Nanobody design against primosomal replication protein N

The starting design was a 118-residue nanobody (VHH) modelled against primosomal replication protein N from Alcanivoracaceae. Every structure and outcome described here came from computation, and none was measured at the bench.

Target sequence: MSTQQNCCVLTGQIAEIEPVRYTPAGVPRLRVWLEHRSRQEEAGTPREVHARLAVILAGTLTDSASGLNVGDQVRVEGFISRAGLKGDAKDRLQLHAQSLSRLD

Starting nanobody: QVQLQESGGGLVQAGGSLRLSCAASGTDVSDGTMGWYRQAPGKERELVAGIDADGRTFYADSVKSRFTISRDNAKNTVYLQMNSLKPEDTAVYYCAAWIVRRRFGRYWGQGTQVTVSS

Predicted starting complex, target first:
């Protein structure tokens, strides 16, 4: 348990599915790219929002993602983390999925 | 359809060697992430060796330096060379793949028995 909150829910379309890779501990990881588009209200004004974000699936969630296609609409729940420890990766964010469900 | 077929299992004396083969059809082994898993009676299935699409490899600590995974793209086949075999290596060995071509998929072979006698 943490005293800080880190919950993210994002819906979007799968734009890209990368090959599975093994961590040094042998855990399978799958990186997919999610494209999100919506209209949001910001300071009382409507705004078009586009976002492209890497979504990381790991372990058994990678197994359950079998059948996923580019173009699928999905809802992802999880937490935000940086992409890596050094360089540009420490400033990039990615969404670590705790669940992923197909919409339709 | 993607299919994986294992071969090369059998009975071997401790200290001996075996080479397992996993022939793939319906995909190229170079497009996927491949792995060899084993399951002994009463135990959970475990990944023992893996090779990803970039050719990077993983080995479980229990088999490190004794087992070697390799890929022959011309034969569309993944191998597991098992040297210095021990009775605790006795298990059913499964070939498995993660394939990303049109859709993301997870595939398993039927398994091949390896038995190491003391």
């Amino acid at each position: 348990m943490s005293t800080q909150q880190n919950c993210c829910v994002l819906t979007g379309q799968i734009a890209e599915i990368e090959p599975v890779r093994y961590t040094p501990a042998g855990v399978p990881r799958l990186r997919v790219w999610l494209e999100h588009r919506s209209r949001q209200e910001e300071a009382g004004t409507p705004r078009e929002v586009h976002a492209r974000l890497a979504v990381i699936l790991a372990g058994t969630l990678t197994d359950s993602a079998s059948g996923l296609n580019v173009g699928d609409q999905v809802r992802v729940e999880g937490f935000i983390s940086r992409a890596g420890l050094k360089g540009d990766a420490k400033d990039r964010l990615q969404l670590h999925a705790q669940s992923l469900s197909r919409l339709d | 359809q993607v299919q994986l077929q294992e071969s090369g299992g059998g009975l071997v004396q401790a200290g001996g060697s075996l080479r397992l083969s996993c022939a793939a059809s319906g995909t190229d082994v170079s497009d996927g992430t491949m792995g060899w898993y084993r399951q002994a009676p009463g135990k959970e299935r475990e990944l023992v060796a893996g090779i990803d699409a970039d050719g990077r490899t993983f080995y479980a600590d229990s088999v490190k330096s004794r087992f070697t995974i390799s890929r022959d793209n011309a034969k569309n086949t993944v191998y597991l060379q098992m040297n210095s075999l021990k009775p605790e290596d006795t298990a059913v060995y499964y070939c498995a793949a993660w394939i990303v071509r049109r859709r993301f998929g997870r595939y398993w072979g039927q398994g091949t028995q390896v038995t190491v006698s003391s």

Residues are numbered sequentially along each chain, not by an antibody scheme. The nanobody sat across two stretches of the target, the strands and loops from Ile17 to Leu30 and a helix and loop from Thr62 to Asn69. In CDR1, Thr33 hydrogen bonded to the backbone of target Val20, and the backbone of Met34 to target Tyr22. Framework Leu47 lay against target Tyr22 and Gly26. In CDR2, Phe58 covered target Pro24 to Gly26, and Asp54 formed a salt bridge with target Arg21, which also had the like charge of binder Arg56 nearby. CDR3 spanned both stretches through Trp98 and Phe104, while its Arg106 paired with target Asp63.

Each round made one replacement in the parent sequence, meaning the best design up to that point.

Round 1. F104W, in CDR3, lowered predicted affinity. Phe104 had nestled among target Ile17, Val20, Leu30, Thr62, Ala65 and Ser66, with its backbone hydrogen bonded to those of Gly67 and Leu68. The tryptophan variant could not be placed reliably, so its contacts were unknown. The larger indole may have been too bulky for this mostly nonpolar site. The parent sequence kept Phe104.

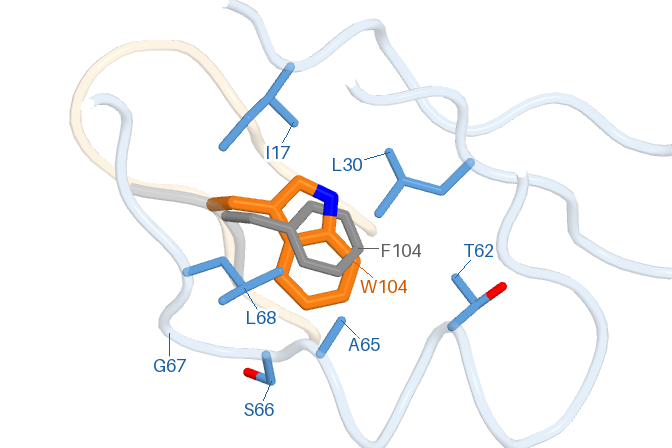
F104W among target Ile17, Leu30, Thr62 and Ala65 to Leu68, with the old side chain gray, the new one orange and target residues blue. Each close-up shows one of several predicted models, with close polar atoms joined by dashes; some don't hold up in repeat predictions, and the text doesn't count them.

Round 2. With T33S, in CDR1, predicted affinity was lower and the replacement was dropped. Threonine had hydrogen bonded to the backbone of target Val20 while touching both Val20 and Tyr22. Serine preserved the bond and the Val20 contact but no longer reached Tyr22. Since the two side chains differ by a methyl group, that small piece of nonpolar surface probably mattered.

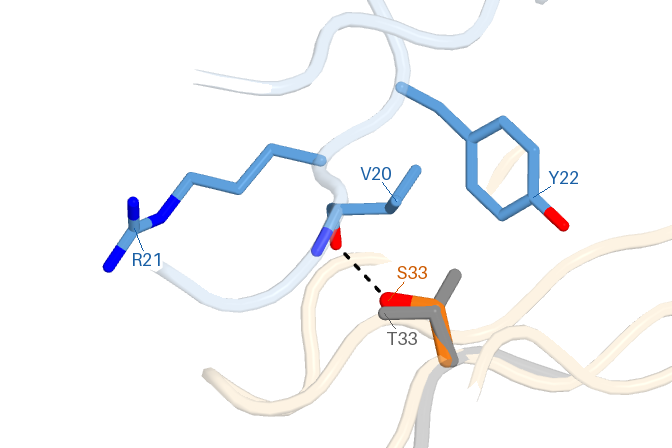
T33S beside target Val20, Arg21 and Tyr22.

Round 3. R106L, in CDR3, left predicted affinity about level. Leucine gave up the salt bridge to target Asp63 and rested against that residue instead, keeping the backbone hydrogen bond to target Ser66. Elsewhere, binder Asp52 gained a salt bridge with target Arg21, and binder Val100 met target Pro19. Either the original charge pair was worth little or these gains offset its loss. The parent sequence was unchanged.

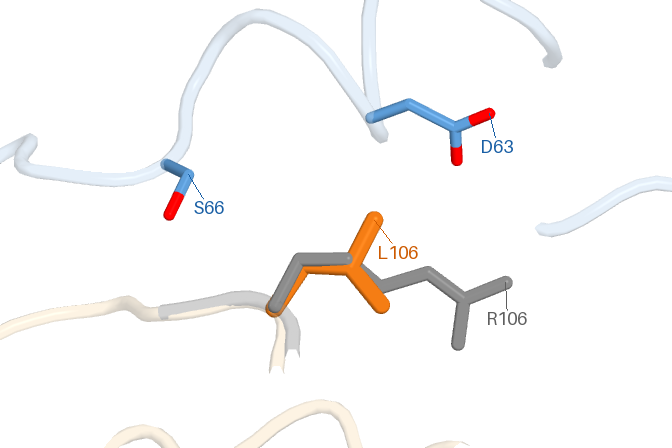
R106L next to target Asp63 and Ser66.

Round 4. F104S brought a much lower predicted affinity and was set aside. No dependable binding position emerged for this variant. A small, polar serine would be expected to leave empty the space that the phenyl ring had filled between target Ile17, Val20, Leu30 and the helix.

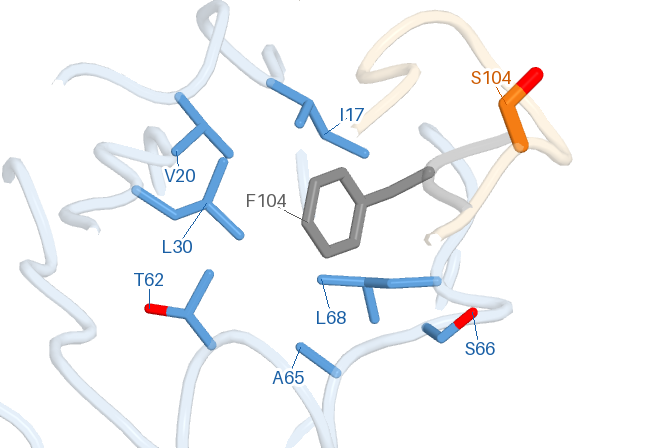
F104S, with the variant laid onto the earlier design's pose, among target Ile17, Val20, Leu30, Thr62, Ala65, Ser66 and Leu68.

Round 5. M34L, in CDR1, raised predicted affinity and became the parent sequence. Methionine and leucine made the same backbone hydrogen bond to target Tyr22, and neither side chain packed against the target. Binder Asp52 gained a salt bridge with target Arg21, although that had also appeared in round 3 without a net benefit. The contacts therefore did not explain the result well. Position 34 usually faces the nanobody core, so leucine may have helped by settling CDR1.

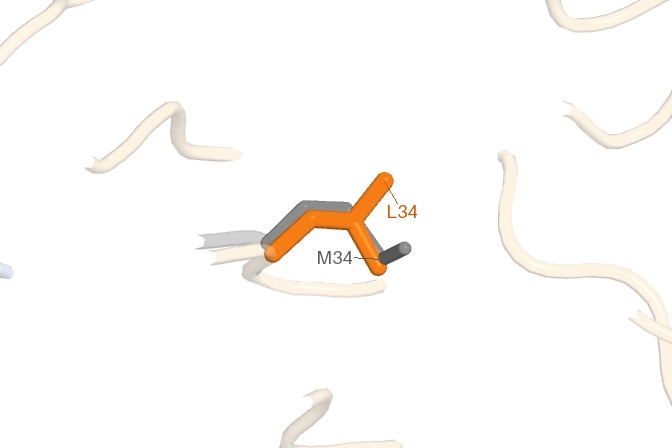
M34L, with no target residue close enough to be drawn.

Round 6. After T33Y, predicted affinity was far lower, and Thr33 was retained. The model found no convincing placement for the variant. Tyrosine has a hydroxyl, as threonine does, but carries it at the far end of a ring. It probably could neither reproduce the short hydrogen bond to the target Val20 backbone nor fit in the space beside target Tyr22.

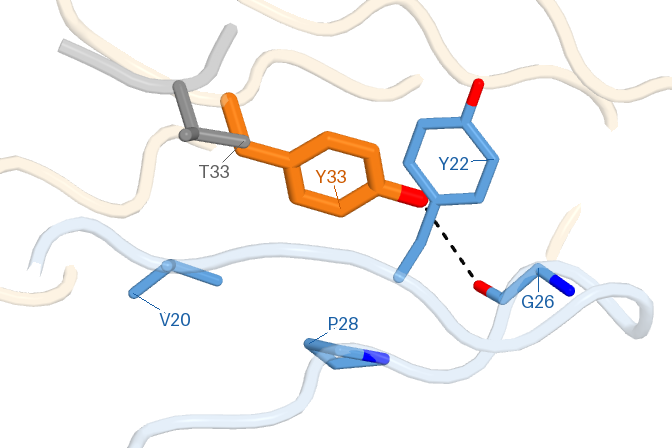
T33Y near target Val20, Tyr22, Gly26 and Pro28.

Round 7. W98I, in CDR3, cut predicted affinity sharply and was not kept. In the current parent sequence, Trp98 lay against target Val20, Tyr22 and Pro28. The isoleucine variant had no trustworthy pose to compare with this. Isoleucine is hydrophobic but short and branched, which suggested that the position needed the reach or flat face of a ring as well as nonpolar character.

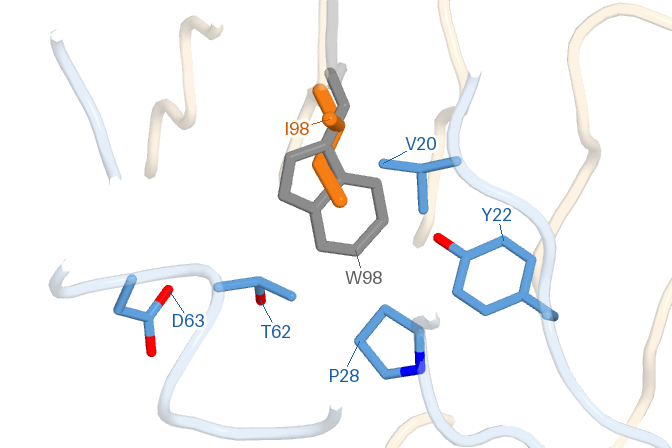
W98I near target Val20, Tyr22, Pro28, Thr62 and Asp63.

Round 8. W98Y gave a much higher predicted affinity and was carried forward alongside M34L. Tyrosine maintained the packing on target Val20, Tyr22 and Pro28, added contact with Thr62, and hydrogen bonded to Asp63. Binder Arg102 also came to rest on target Val70. The phenol appeared to suit both halves of the site, offering a ring to the nonpolar patch and a hydroxyl to the acidic residue on the helix.

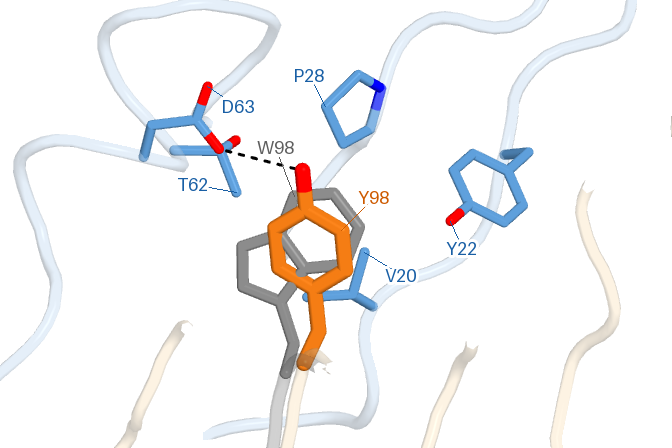
W98Y with target Val20, Tyr22, Pro28, Thr62 and Asp63.

Round 9. F104L made little difference to predicted affinity, so the parent sequence stood. Leucine kept the backbone bonds to target Gly67 and Leu68 and the packing on Ala65 and Ser66, but fell short of Ile17, Val20, Leu30 and Thr62. Binder Tyr98 gained packing on target Asp63 as binder Arg106 lost it, and the bond from binder Leu34 to target Tyr22 disappeared. The level outcome was surprising given these losses. A medium-sized hydrophobic residue may have been enough to hold the loop in place.

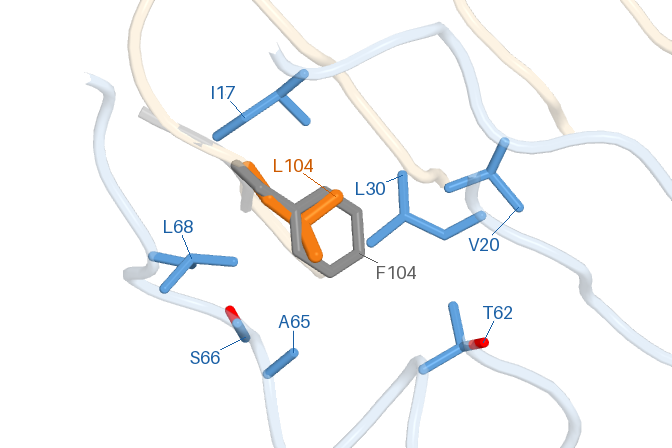
F104L among target Ile17, Val20, Leu30, Thr62, Ala65, Ser66 and Leu68.

Round 10. G35S, in CDR1, resulted in lower predicted affinity and was discarded. Glycine had only grazed target Tyr22, whereas serine both pressed against it and hydrogen bonded to it. However, binder Leu34 lost its backbone bond to Tyr22, and binder Tyr98 lost its packing there while gaining some on target Asp63. The new side chain seemed to win its contacts at the expense of more useful ones, perhaps by occupying room that Tyr22 needed.

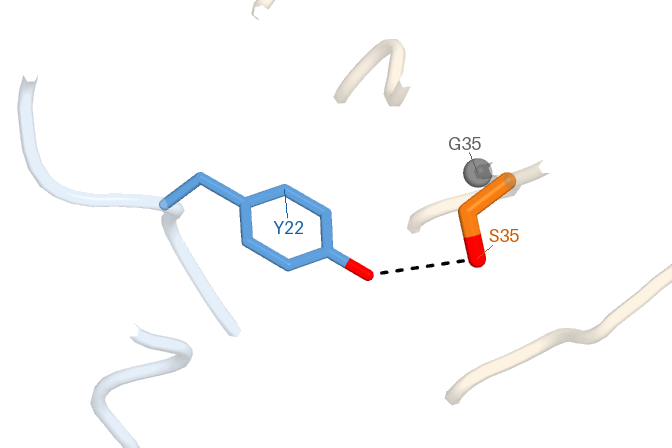
G35S beside target Tyr22.

Round 11. T33L lowered predicted affinity by a wide margin, leaving the parent sequence as it was. Leucine touched target Val20, Arg21 and Tyr22, but had no hydroxyl to bond with the Val20 backbone. Binder Tyr98 also lost contact with target Tyr22. Read with the serine and tyrosine results, this suggested that threonine worked by combining small size, a well-placed hydroxyl and a methyl group.

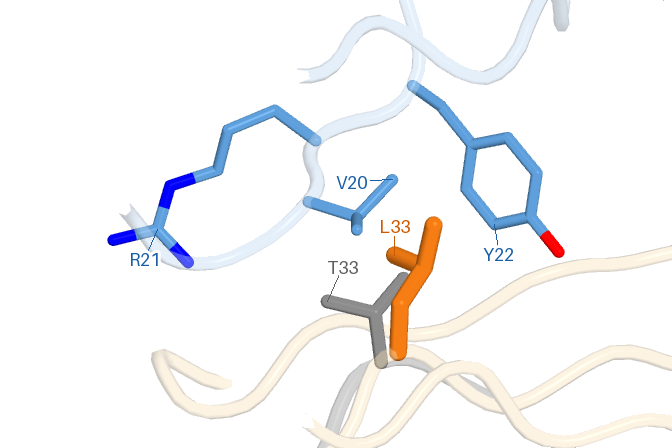
T33L against target Val20, Arg21 and Tyr22.

Round 12. For R102I, in CDR3, predicted affinity was much lower, and arginine stayed. Arg102 had lain along target Val70 and shared a backbone-to-backbone hydrogen bond with it. Isoleucine lost both interactions and merely brushed target Asn69. The loss of a backbone bond hinted that the loop had shifted, possibly because a residue branched so near the main chain did not suit its shape. No salt bridge was involved, so there was no clear case for charge as the cause.

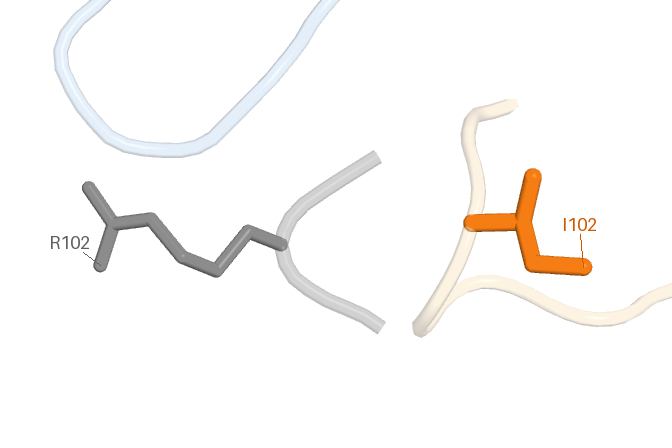
R102I, with the old binder laid onto the new pose and no target residue close enough to be drawn.

Round 13. F58G, in CDR2, reduced predicted affinity and was not adopted. The phenyl ring had covered the target turn made by Pro24, Ala25 and Gly26, while glycine made only glancing contact with Thr23 and Pro24. These small residues present a surface on which a ring can lie, and uncovering it was the likely cost. Glycine may also have loosened the binder's backbone.

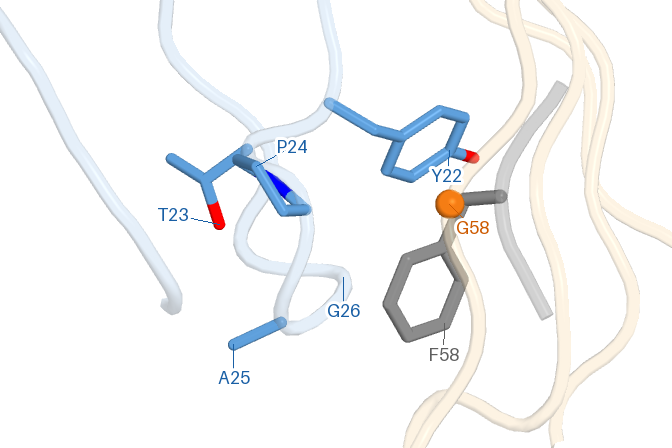
F58G near target Tyr22 through Gly26.

Round 14. R106L, now made in the design carrying M34L and W98Y, gave higher predicted affinity and joined the parent sequence. Both side chains packed on target Asp63 and both residues kept the backbone bond to target Ser66, so the only change in contacts was the lost salt bridge. That alone did not explain a gain. One possibility was that binder Tyr98 now supplied Asp63 with a polar partner, making a flexible arginine unnecessary. The contrast with round 3 showed that a neutral replacement could be worth revisiting after other positions changed.

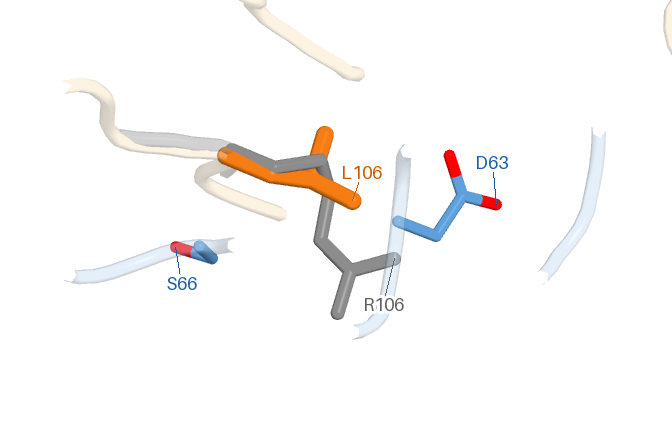
R106L in the later parent sequence, next to target Asp63 and Ser66.

Round 15. F58Y left predicted affinity essentially unchanged, and Phe58 remained. Tyrosine covered target Pro24, Ala25 and Gly26 just as phenylalanine had, and its hydroxyl found no partner on the target. Together with the glycine result, this pointed to the ring as the useful feature.

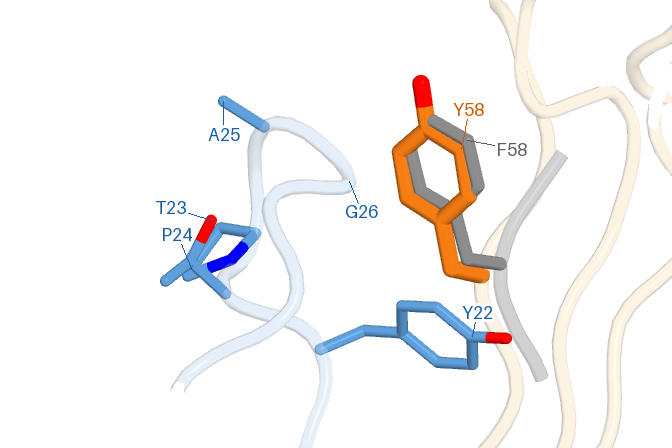
F58Y alongside target Tyr22 through Gly26.

Round 16. F104R produced a far lower predicted affinity and was rejected. Arginine touched target Ile17 and hydrogen bonded to the Leu68 backbone, but the rest of the phenylalanine's packing was gone, as were the main-chain pairings with Gly67 and Leu68. Binder Val100 lost contact with target Ile17 and Glu18, and binder Leu34 lost its bond to target Tyr22. A charged group was probably ill suited to this largely nonpolar site, and the disturbance extended well beyond it.

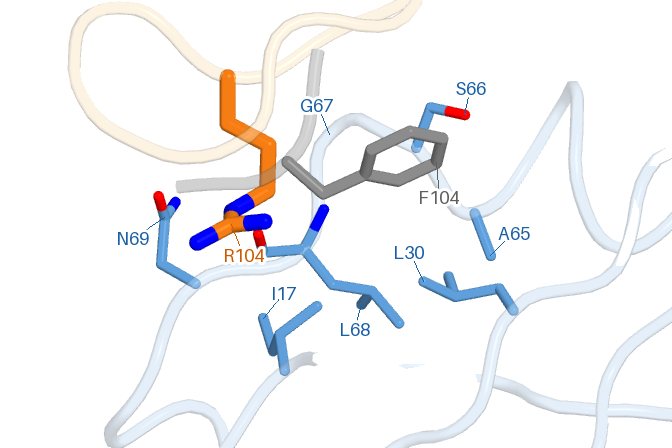
F104R near target Ile17, Leu30 and Ala65 through Asn69.

Round 17. With L106F, predicted affinity came out lower, so leucine was kept. Phenylalanine made the same contacts, lying against target Asp63 with its backbone bonded to target Ser66. These gave no account of the difference, although a larger, stiffer side chain may have fitted less comfortably beside the helix.

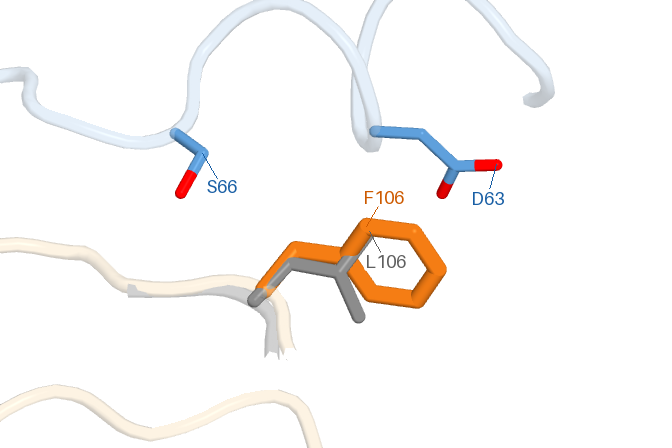
L106F next to target Asp63 and Ser66.

Round 18. L106K made predicted affinity much lower and was not carried forward. Lysine restored a salt bridge to target Asp63 while keeping the packing there and the backbone bond to target Ser66. Further along CDR3, however, Val100 lost contact with target Pro19 and Arg102 with target Val70. The charge pair apparently did not make up for a less well seated loop. Arginine had also trailed leucine in this background, though the drop with lysine was larger.

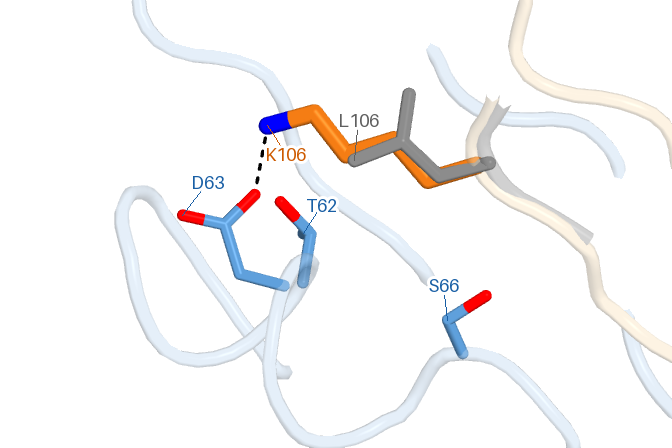
L106K near target Thr62, Asp63 and Ser66.

The best design overall was the parent sequence from round 14, carrying M34L, W98Y and R106L. Its predicted affinity was far higher than that of the starting design, and its interface was modelled with confidence.

Final nanobody: QVQLQESGGGLVQAGGSLRLSCAASGTDVSDGTLGWYRQAPGKERELVAGIDADGRTFYADSVKSRFTISRDNAKNTVYLQMNSLKPEDTAVYYCAAYIVRRRFGLYWGQGTQVTVSS

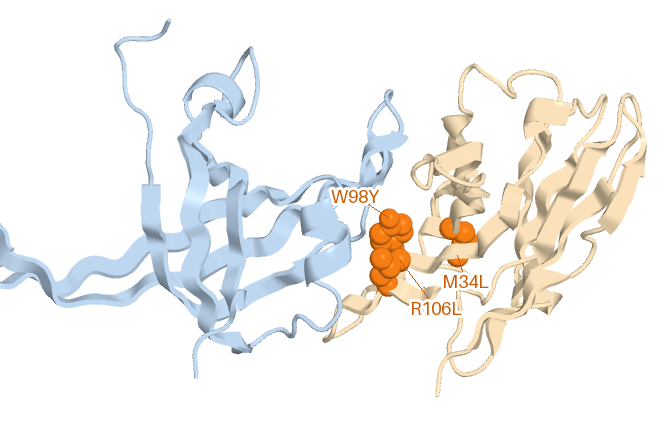
The whole final complex, with the target pale blue, the binder pale orange and the side chains that differ from the start shown as orange spheres.

For this target, the predictions favored a CDR3 that bridged the nonpolar strand surface and the neighbouring helix and loop. Binder position 98 did best with tyrosine, its ring on target Val20, Tyr22 and Pro28 and its hydroxyl within reach of Asp63. Position 104 needed a hydrophobic side chain of moderate size, phenylalanine or leucine, with its backbone paired to target Gly67 and Leu68. Arginine at 102 held the contact with target Val70, and leucine was the preferred choice at 106, against target Asp63.

Outside CDR3, the predictions favored threonine at 33 to bond with the target Val20 backbone, leucine at 34, glycine at 35 to leave room for target Tyr22, and an aromatic ring at 58 over target Pro24 to Gly26. Binder Leu47, Asp54, Val100 and Arg103 also lay in the final interface, but they were never varied and their contribution remained untested.

The changes to avoid, on these predictions, were larger side chains at 33 or 35, loss of the methyl at 33, loss of the ring at 58 or 98, isoleucine at 102, and a small polar, charged or oversized residue at 104. At 106, neither an aromatic ring nor a positive charge matched leucine once Tyr98 was present. An added hydrogen bond or salt bridge was no guarantee of higher predicted affinity, particularly when neighbouring contacts were lost with it.